Client: The target is the IrrE N-terminal-like domain-containing protein from Enterobacterales: MAKTKWPRPPKYSVPLFNCAEIVLLREKEEAIEYLDRLGLSFDLNGFNGFAYSHHREGKAPIMIIAVFVHEPQILAHEACHIAFDICNHVGVPTPNDGMNETFCYLVQQIVSAFLPHIRQE

The starting nanobody, numbered sequentially, is: QVQLQESGGGLVQAGGSLRLSCAASGTLYRLLLMGWYRQAPGKERELVAGITSGGSTKYADSVKGRFTISRDNAKNTVYLQMNSLKPEDTAVYYCAVLSATGRVSGKLDLYWGQGTQVTVSS

Co-folded model of the target and the binder:
């Protein structure tokens, strides 16, 4: 079977740690094709966005943020999920009191990287 | 949070049939995809069959026409009917479930069963 060309969504290296890439998916059709190349074939009807961290044996994970609408609050929501996943991946405790700055900074940097690239209308 | 209980594997002669079952339990959100992967010794894990909550199916080329996937949404259970089994179908079969925590947005999580051995003798 001939290899199909991967979609070319925006990418950003995980802030602070450079341990993985974060990919923004902006269109449902793009996301379906991207996920299919990862072995996940399913219907995204009803979704406005999601977060998913795809783990690969012996390789850095691929971290996915999908935002299918012009709603920055959805990007913020999904960035929080990815920030938790980053902390878990690198062994940084997630905050409950005085150790929340790493988490907050990760959320801030992810939103800043992708906010200009979510759908504008 | 989601536990998967697999059953139905075993030893069977070539040309025979087996039916695998996988029941999901625990904190059950929206189960977007249920399916089966397999891994033979020395090979990478590969998709065998998947079925969405709406009933759409996908099969590996090597099993089309021989395997049938179905799901019972009321029981959160997926089934794989394996007919005309061949020695090359020998593998550990893993149930996989993709869940979503929100109705219109949220985190997707992929859960795996412990695996069940299917051995097809010639």
């Amino acid at each position: 079977m001939a290899k199909t060309k991967w979609p070319r969504p925006p990418k950003y290296s995980v802030p602070l740690f450079n341990c993985a890439e974060i990919v923004l998916l902006r269109e449902k059709e793009e996301a379906i094709e991207y996920l299919d190349r990862l072995g996940l074939s399913f219907d995204l009807n009803g979704f406005n966005g999601f977060a998913y961290s795809h783990h690969r044996e012996g390789k850095a994970p691929i971290m996915i943020i999908a935002v299918f609408v012009h709603e920055p609050q959805i990007l913020a929501h999904e960035a929080c999920h990815i920030a938790f996943d980053i902390c878990n991946h690198v062994g940084v405790p997630t905050p409950n009191d005085g150790m929340n700055e790493t988490f907050c900074y990760l959320v801030q940097q992810i939103v800043s990287a992708f906010l200009p690239h979510i759908r504008q209308e | 949070q989601v536990q998967l209980q697999e059953s139905g594997g075993g030893l069977v002669q070539a040309g025979g049939s087996l039916r695998l079952s996988c029941a999901a339990s625990g904190t059950l959100y929206r189960l977007l995809l249920m399916g089966w992967y397999r891994q033979a010794p020395g090979k990478e894990r590969e998709l065998v069959a998947g079925i969405t909550s709406g009933g759409s199916t996908k099969y590996a080329d090597s099993v089309k026409g021989r395997f049938t996937i179905s799901r019972d949404n009321a029981k959160n259970t997926v089934y794989l009917q394996m007919n005309s089994l061949k020695p090359e179908d020998t593998a550990v079969y893993y149930c996989a479930v993709l869940s979503a925590t929100g109705r219109v947005s949220g985190k997707l999580d992929l859960y795996w069963g412990q695996g069940t051995q299917v051995t097809v003798s010639s």

Consultant: Every structure and binding effect here comes from computation, not measurement.

Client: Were the binder to carry A100V/R103L/K107L, how would it fare against the starting design?

Consultant: Likely worse, with no reliable pose. In the binder's CDR3, A100 touches target F47, R103 grazes target G46, and K107 lies against target H81 while forming a salt bridge with D85. Leucine cannot keep that charge pairing, a plausible cost, though the mutations are not separated.

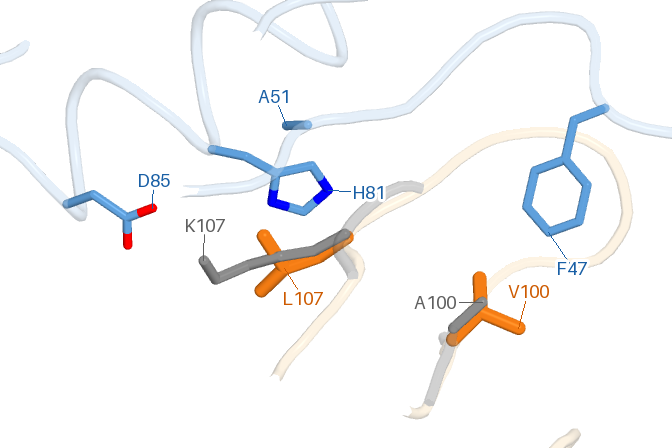
K107L and A100V near target F47, H81 and D85, with old side chains gray, new ones orange and target residues blue. Each close-up shows one of several predicted models, with close polar atoms joined by dashes; the description keeps to bonds found in a majority of the models.

Client: Suppose L33F/L108Y/L110G were introduced. What would happen to binding?

Consultant: It would probably weaken sharply, and no convincing complex emerges. The parent's L33 in CDR1 and L110 in CDR3 both contact target L40, while L108 nestles among target F47, F50 and Y52. Enlarging two leucines and stripping away another may spoil this hydrophobic fit.

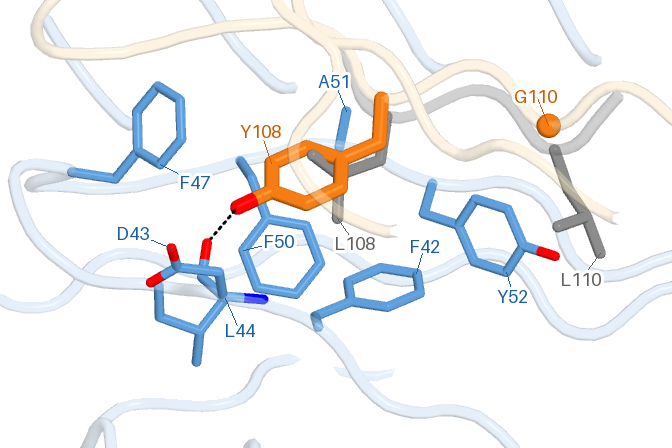
L108Y and L110G with target F42, F47, F50 and Y52.

Client: After S105T, does the binder attach better than before?

Consultant: Yes, it is predicted to attach better. Serine at this CDR3 position touches target G49, whereas threonine reaches I74 on a target helix, perhaps helped by its extra methyl group. Binder K107 also gains contact with target A51. The design comes out ahead despite losing binder G106's backbone hydrogen bond to target E78 and binder L110's contact with target L40. It becomes the parent.

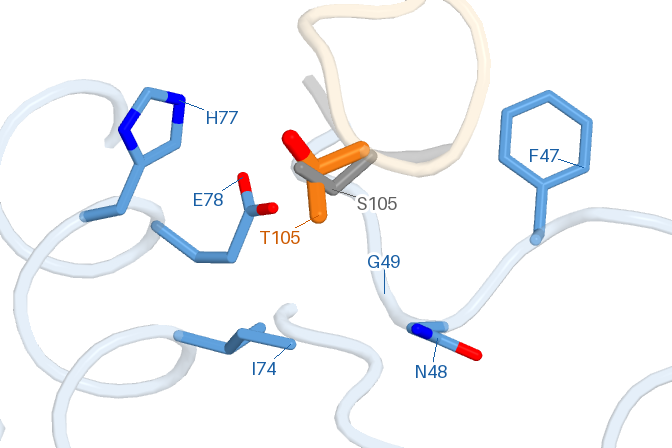
S105T with target G49, I74 and E78.

Client: Suppose someone swapped in L108D. Would that be an upgrade?

Consultant: No, a large predicted downgrade, without a dependable pose. The parent's L108 sits among target F42, F47, F50 and Y52, and its backbone hydrogen-bonds to A51 on a target strand. Burying a charged carboxylate among those rings would probably cost hydration with little in return.

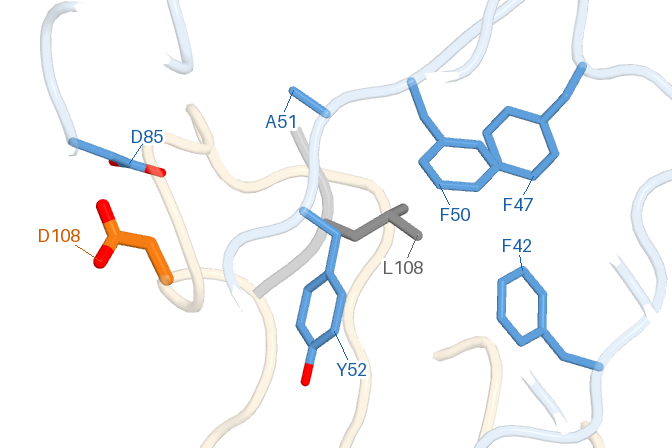
L108D laid onto the parent's pose, with target F42, F47, F50 and Y52.

Client: Is the binder worse than the parent after L98R/K107E/L108Y?

Consultant: Yes, it is expected to bind far worse, and its placement is uncertain. Arginine puts a charge where CDR3's L98 meets target F42, glutamate replaces the positive partner of target D85 with a negative one, and tyrosine brings a hydroxyl to the aromatic cluster. Any of these could contribute.

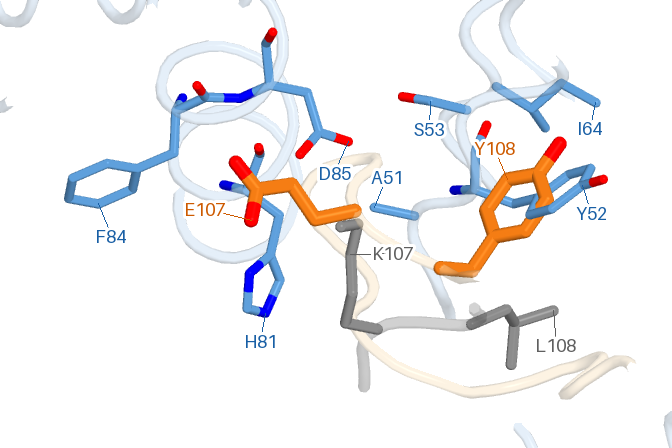
L108Y and K107E laid onto the parent's pose, with target Y52, H81 and D85.

Client: Compared with the parent, has the K107T version improved binding?

Consultant: No, predicted binding declines steeply, leaving no trustworthy pose. Lysine runs along target A51 and H81 and ends in the salt bridge with D85. Threonine is short and neutral, so this lone mutation suggests that reach, positive charge or both matter here.

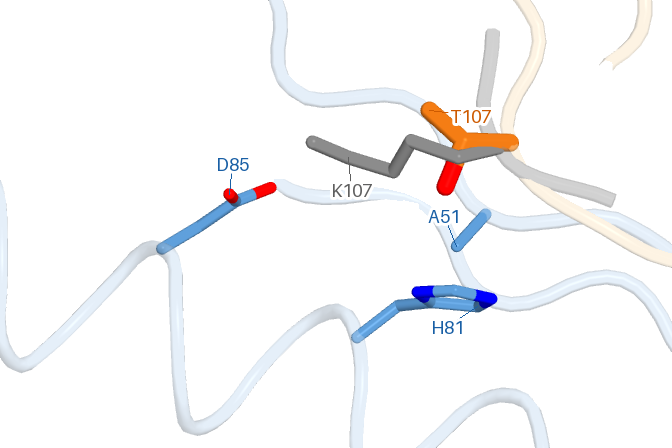
K107T with target A51, H81 and D85.

Client: How would a binder carrying L32F/L33V/L110Y fare against the parent?

Consultant: Likely far worse, with no settled binding position. In CDR1, L32 rests against target F42 and F47 and L33 against target L40, while CDR3's L110 only brushes target Y52. The replacements remain largely hydrophobic, so shape may be the problem, but I cannot say at which position.

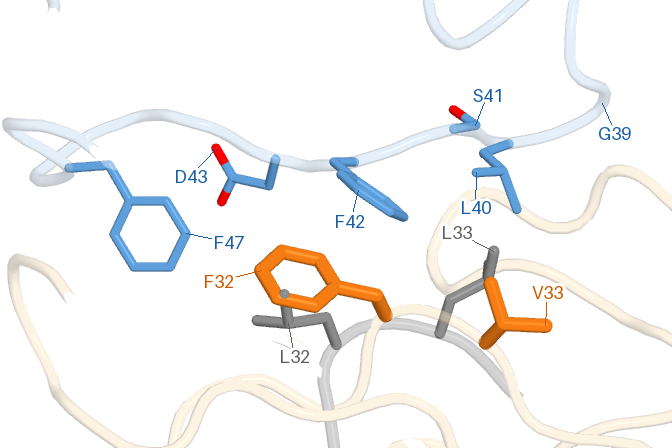
L32F and L33V with target L40, F42 and F47.

Client: What would happen to binding if G106A were introduced?

Consultant: It would likely improve. The binder's glycine offers only backbone hydrogen bonding to target A51. Alanine keeps that, adds a backbone pairing with target G49, restores the bond to E78 and touches F47. A methyl group may fill a small gap while steadying CDR3 along the target strand. The parent now carries S105T/G106A.

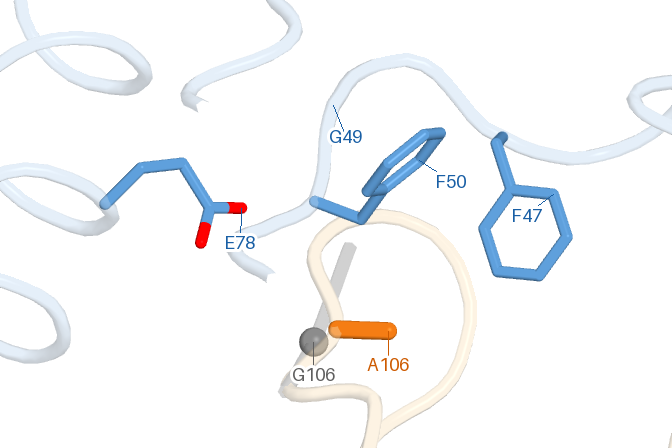
G106A with target F47, G49 and E78.

Client: Does the binder attach better after L33G/V104P/A106I?

Consultant: No, it is predicted to attach much less well, and the pose is unresolved. Glycine removes the side chain that meets target L40. Proline lacks the amide hydrogen of binder V104, whose backbone pairs with target N48 and G49, and isoleucine adds bulk beside target F47. Their separate effects are unknown from this design.

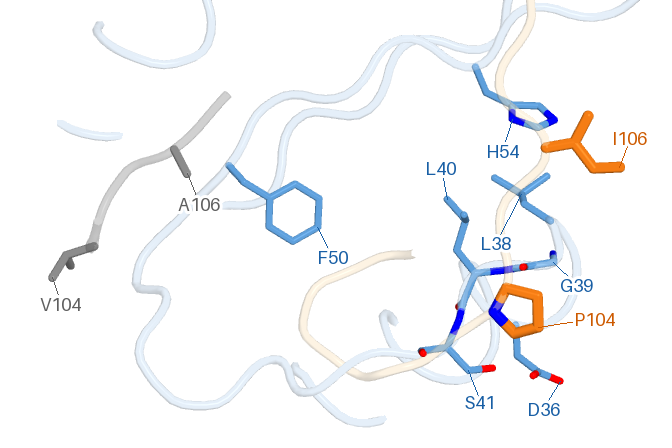
A106I and V104P laid onto the parent's pose, with target L40, S41 and F50.

Client: Would swapping in L108F be an upgrade?

Consultant: No, a predicted downgrade. Phenylalanine keeps leucine's contacts and also reaches target L44, while binder T105 picks up target H77. However, binder L32 loses target F42, binder L33 loses target L40, and CDR2's K58 loses its salt bridge with target D36. In this parent, fitting the larger ring seems to disturb the other loops.

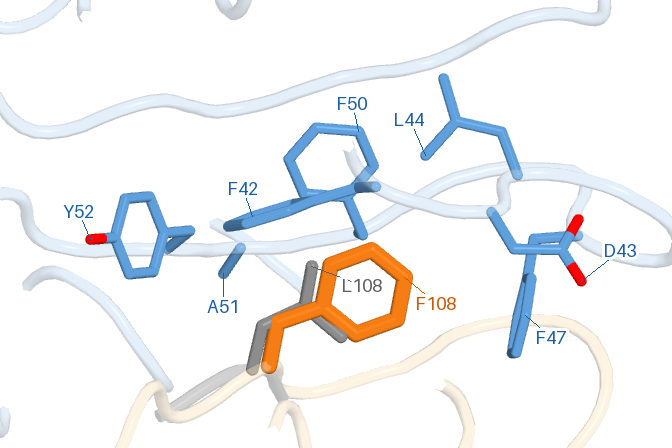
L108F with target F42, L44, F47, F50 and Y52.

Client: Is the binder worse than the parent after R103F/V104P/L108F?

Consultant: No, it is predicted to bind better. Binder F103 lies against target G46 and F47, which arginine only skims. P104 keeps the backbone bond and contact with target N48, though not the bond to G49, and F108 again reaches target L44. Binder T105 gains hydrogen bonds to target N48 and trades I74 for H77, while binder R30 leaves target F47. Since L108F alone hurts, the surrounding loop probably matters. All these mutations join the parent.

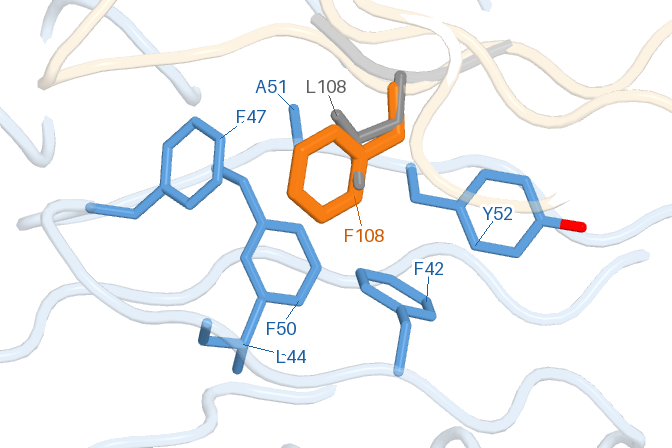
L108F in the R103F/V104P/L108F design, with target F42, L44, F47 and F50.

Client: Has the L32Y version improved on that parent?

Consultant: No, modelled binding declines. Tyrosine keeps target F47 and hydrogen-bonds to the backbone of target D43, but gives up F42. Its neighbors shift too: binder L33 moves from target L40 to F42, framework Y37 switches its hydrogen bond from target G39 to S41, and CDR2's T52 loses target F42. The new bond apparently does not repay the rearrangement.

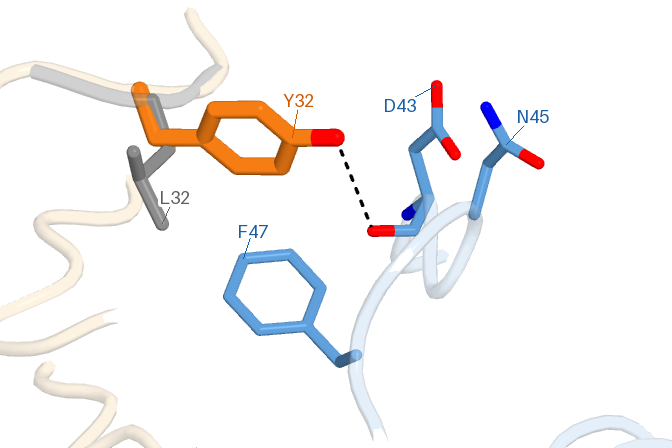
L32Y with target D43, N45 and F47, the old binder laid onto the new pose.

Client: Were the binder to carry A106I, how would it compare?

Consultant: Likely far worse than the parent, with no credible pose. Alanine sits against target F47 while its backbone bonds to target G49, A51 and E78. There seems to be room for a methyl group, but a branched side chain may pry that backbone pairing apart.

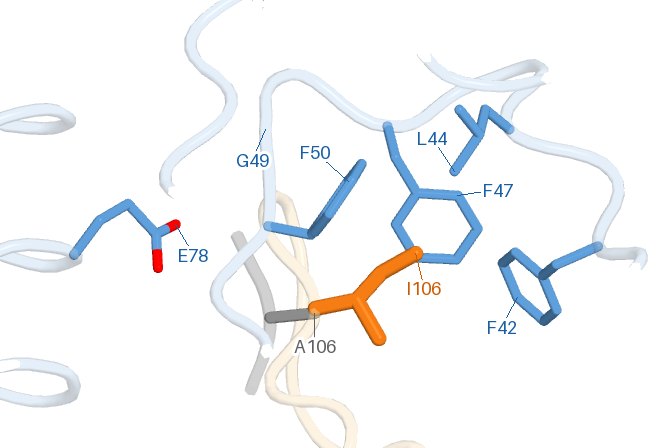
A106I with target F47, G49 and E78.

Client: Suppose F108L put the leucine back. What would happen to binding?

Consultant: It would probably weaken. Leucine retains target F42, F50 and Y52 but loses L44 and F47, and binder T105 loses its hydrogen bonds to target N48. This isolates a predicted benefit of phenylalanine when F103 and P104 are present, the reverse of the preference without them.

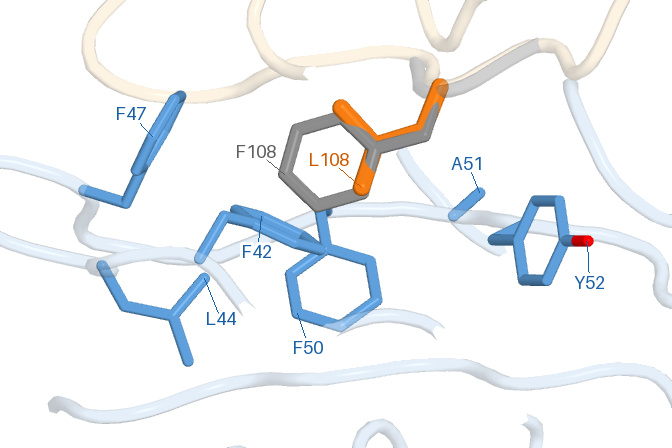
F108L with target F42, L44, F47 and Y52.

Client: After L98W, does the binder attach better?

Consultant: No, it is expected to attach far less well. Leucine contacts target F42 and Y52, whereas tryptophan contacts L40 and F42. Binder T105 regains target I74, but binder L32 and T52 lose target F42, and binder L33 loses target L40. The bulky indole probably crowds them off the patch they share.

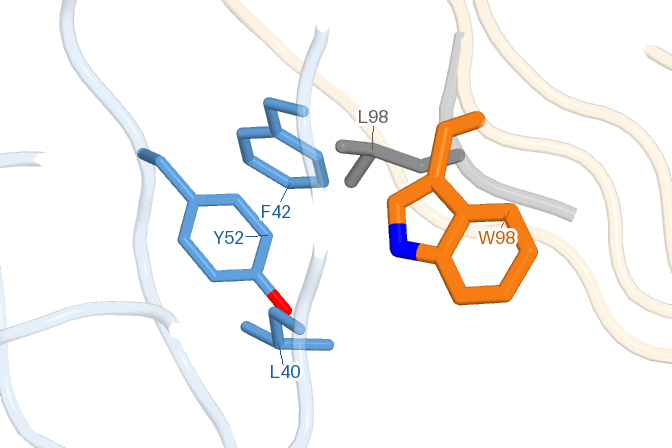
L98W with target L40, F42 and Y52.

Client: Would F108R be an upgrade?

Consultant: No, a severe predicted downgrade, with no clear docking position. The binder's phenylalanine is surrounded by target F42, L44, F47, F50 and Y52. Arginine can stack against aromatic rings, but like aspartate it brings a charge to a site that appears to favor nonpolar groups.

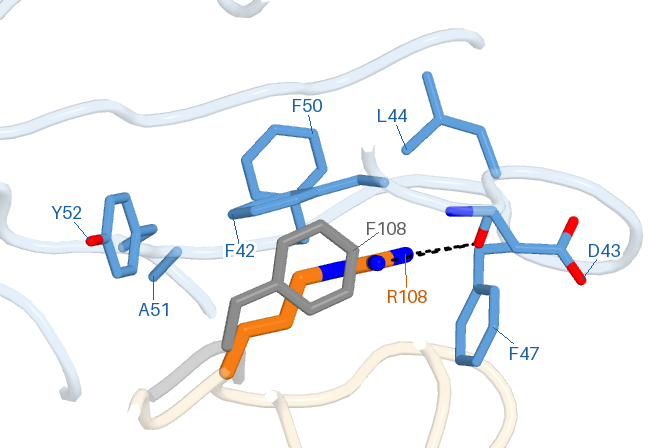
F108R with target F42, L44, F47, F50 and Y52.

Client: Is the binder worse after K107D?

Consultant: Yes, far worse in the predictions. Aspartate still touches target H81, but loses A51 and the salt bridge with D85, which it may now repel. Binder L32, L33 and T52 also lose their contacts with target F42 or L40, a distant change the local contacts do not explain.

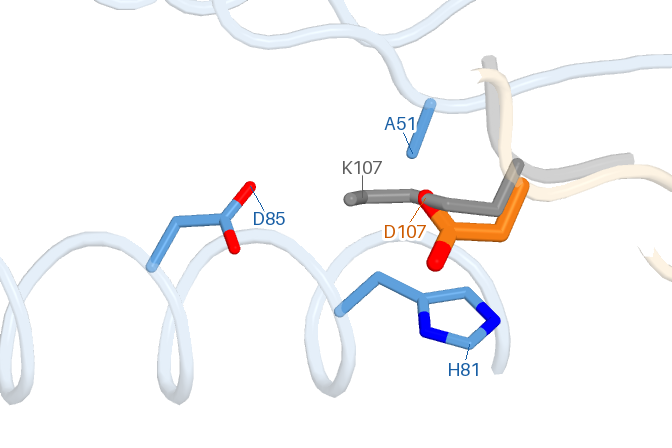
K107D with target A51, H81 and D85.

Client: Compared with the parent, has the A100Q/G102V/T105L version improved binding?

Consultant: No, computed binding falls a long way, and the pose becomes unreliable. Binder A100 and G102 only graze target F47, while T105 hydrogen-bonds to target N48 and rests against H77 and E78. Leucine has no hydroxyl to offer, and all the replacements add bulk, so the cause remains open.

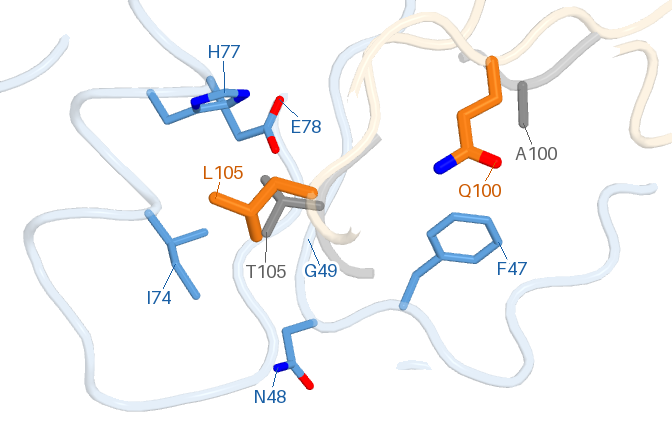
T105L and A100Q with target F47, N48, H77 and E78.

Client: Which design is best overall?

Consultant: The one carrying R103F/V104P/S105T/G106A/L108F. It is predicted to bind far better than the start, with a confidently modelled interface: QVQLQESGGGLVQAGGSLRLSCAASGTLYRLLLMGWYRQAPGKERELVAGITSGGSTKYADSVKGRFTISRDNAKNTVYLQMNSLKPEDTAVYYCAVLSATGFPTAKFDLYWGQGTQVTVSS

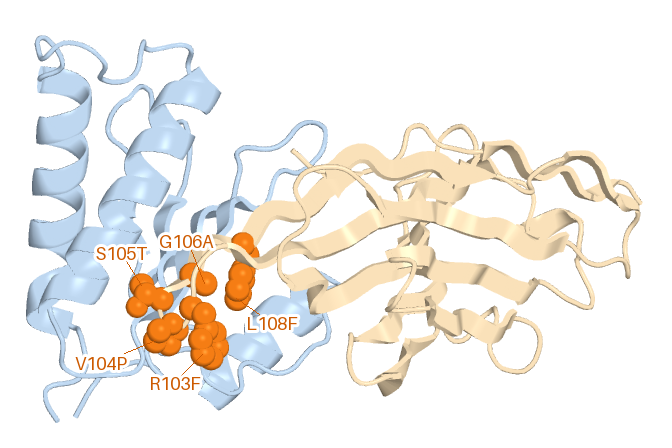
The final complex, with the target pale blue, the binder pale orange and the side chains that differ from the start as orange spheres.

Client: What does this target want from a binder?

Consultant: The predictions favor a CDR3 whose backbone pairs with target N48, G49 and A51. Along it, they favor threonine at 105, a small alanine at 106, and lysine at 107 to reach target D85. Position 108 wants a hydrophobic side chain for the target's aromatic cluster: phenylalanine when accompanied by F103 and P104, whose individual contributions are unresolved, and leucine without them.

Binder leucines 32, 33 and 98 cover target L40, F42 and F47, supported by binder Y37 and T52 and by the salt bridge from binder K58 to target D36. The predictions argue against charge at 108, short or acidic residues at 107, bulk at 106, and large rings at 32 or 98 that gain a local contact while displacing their neighbors.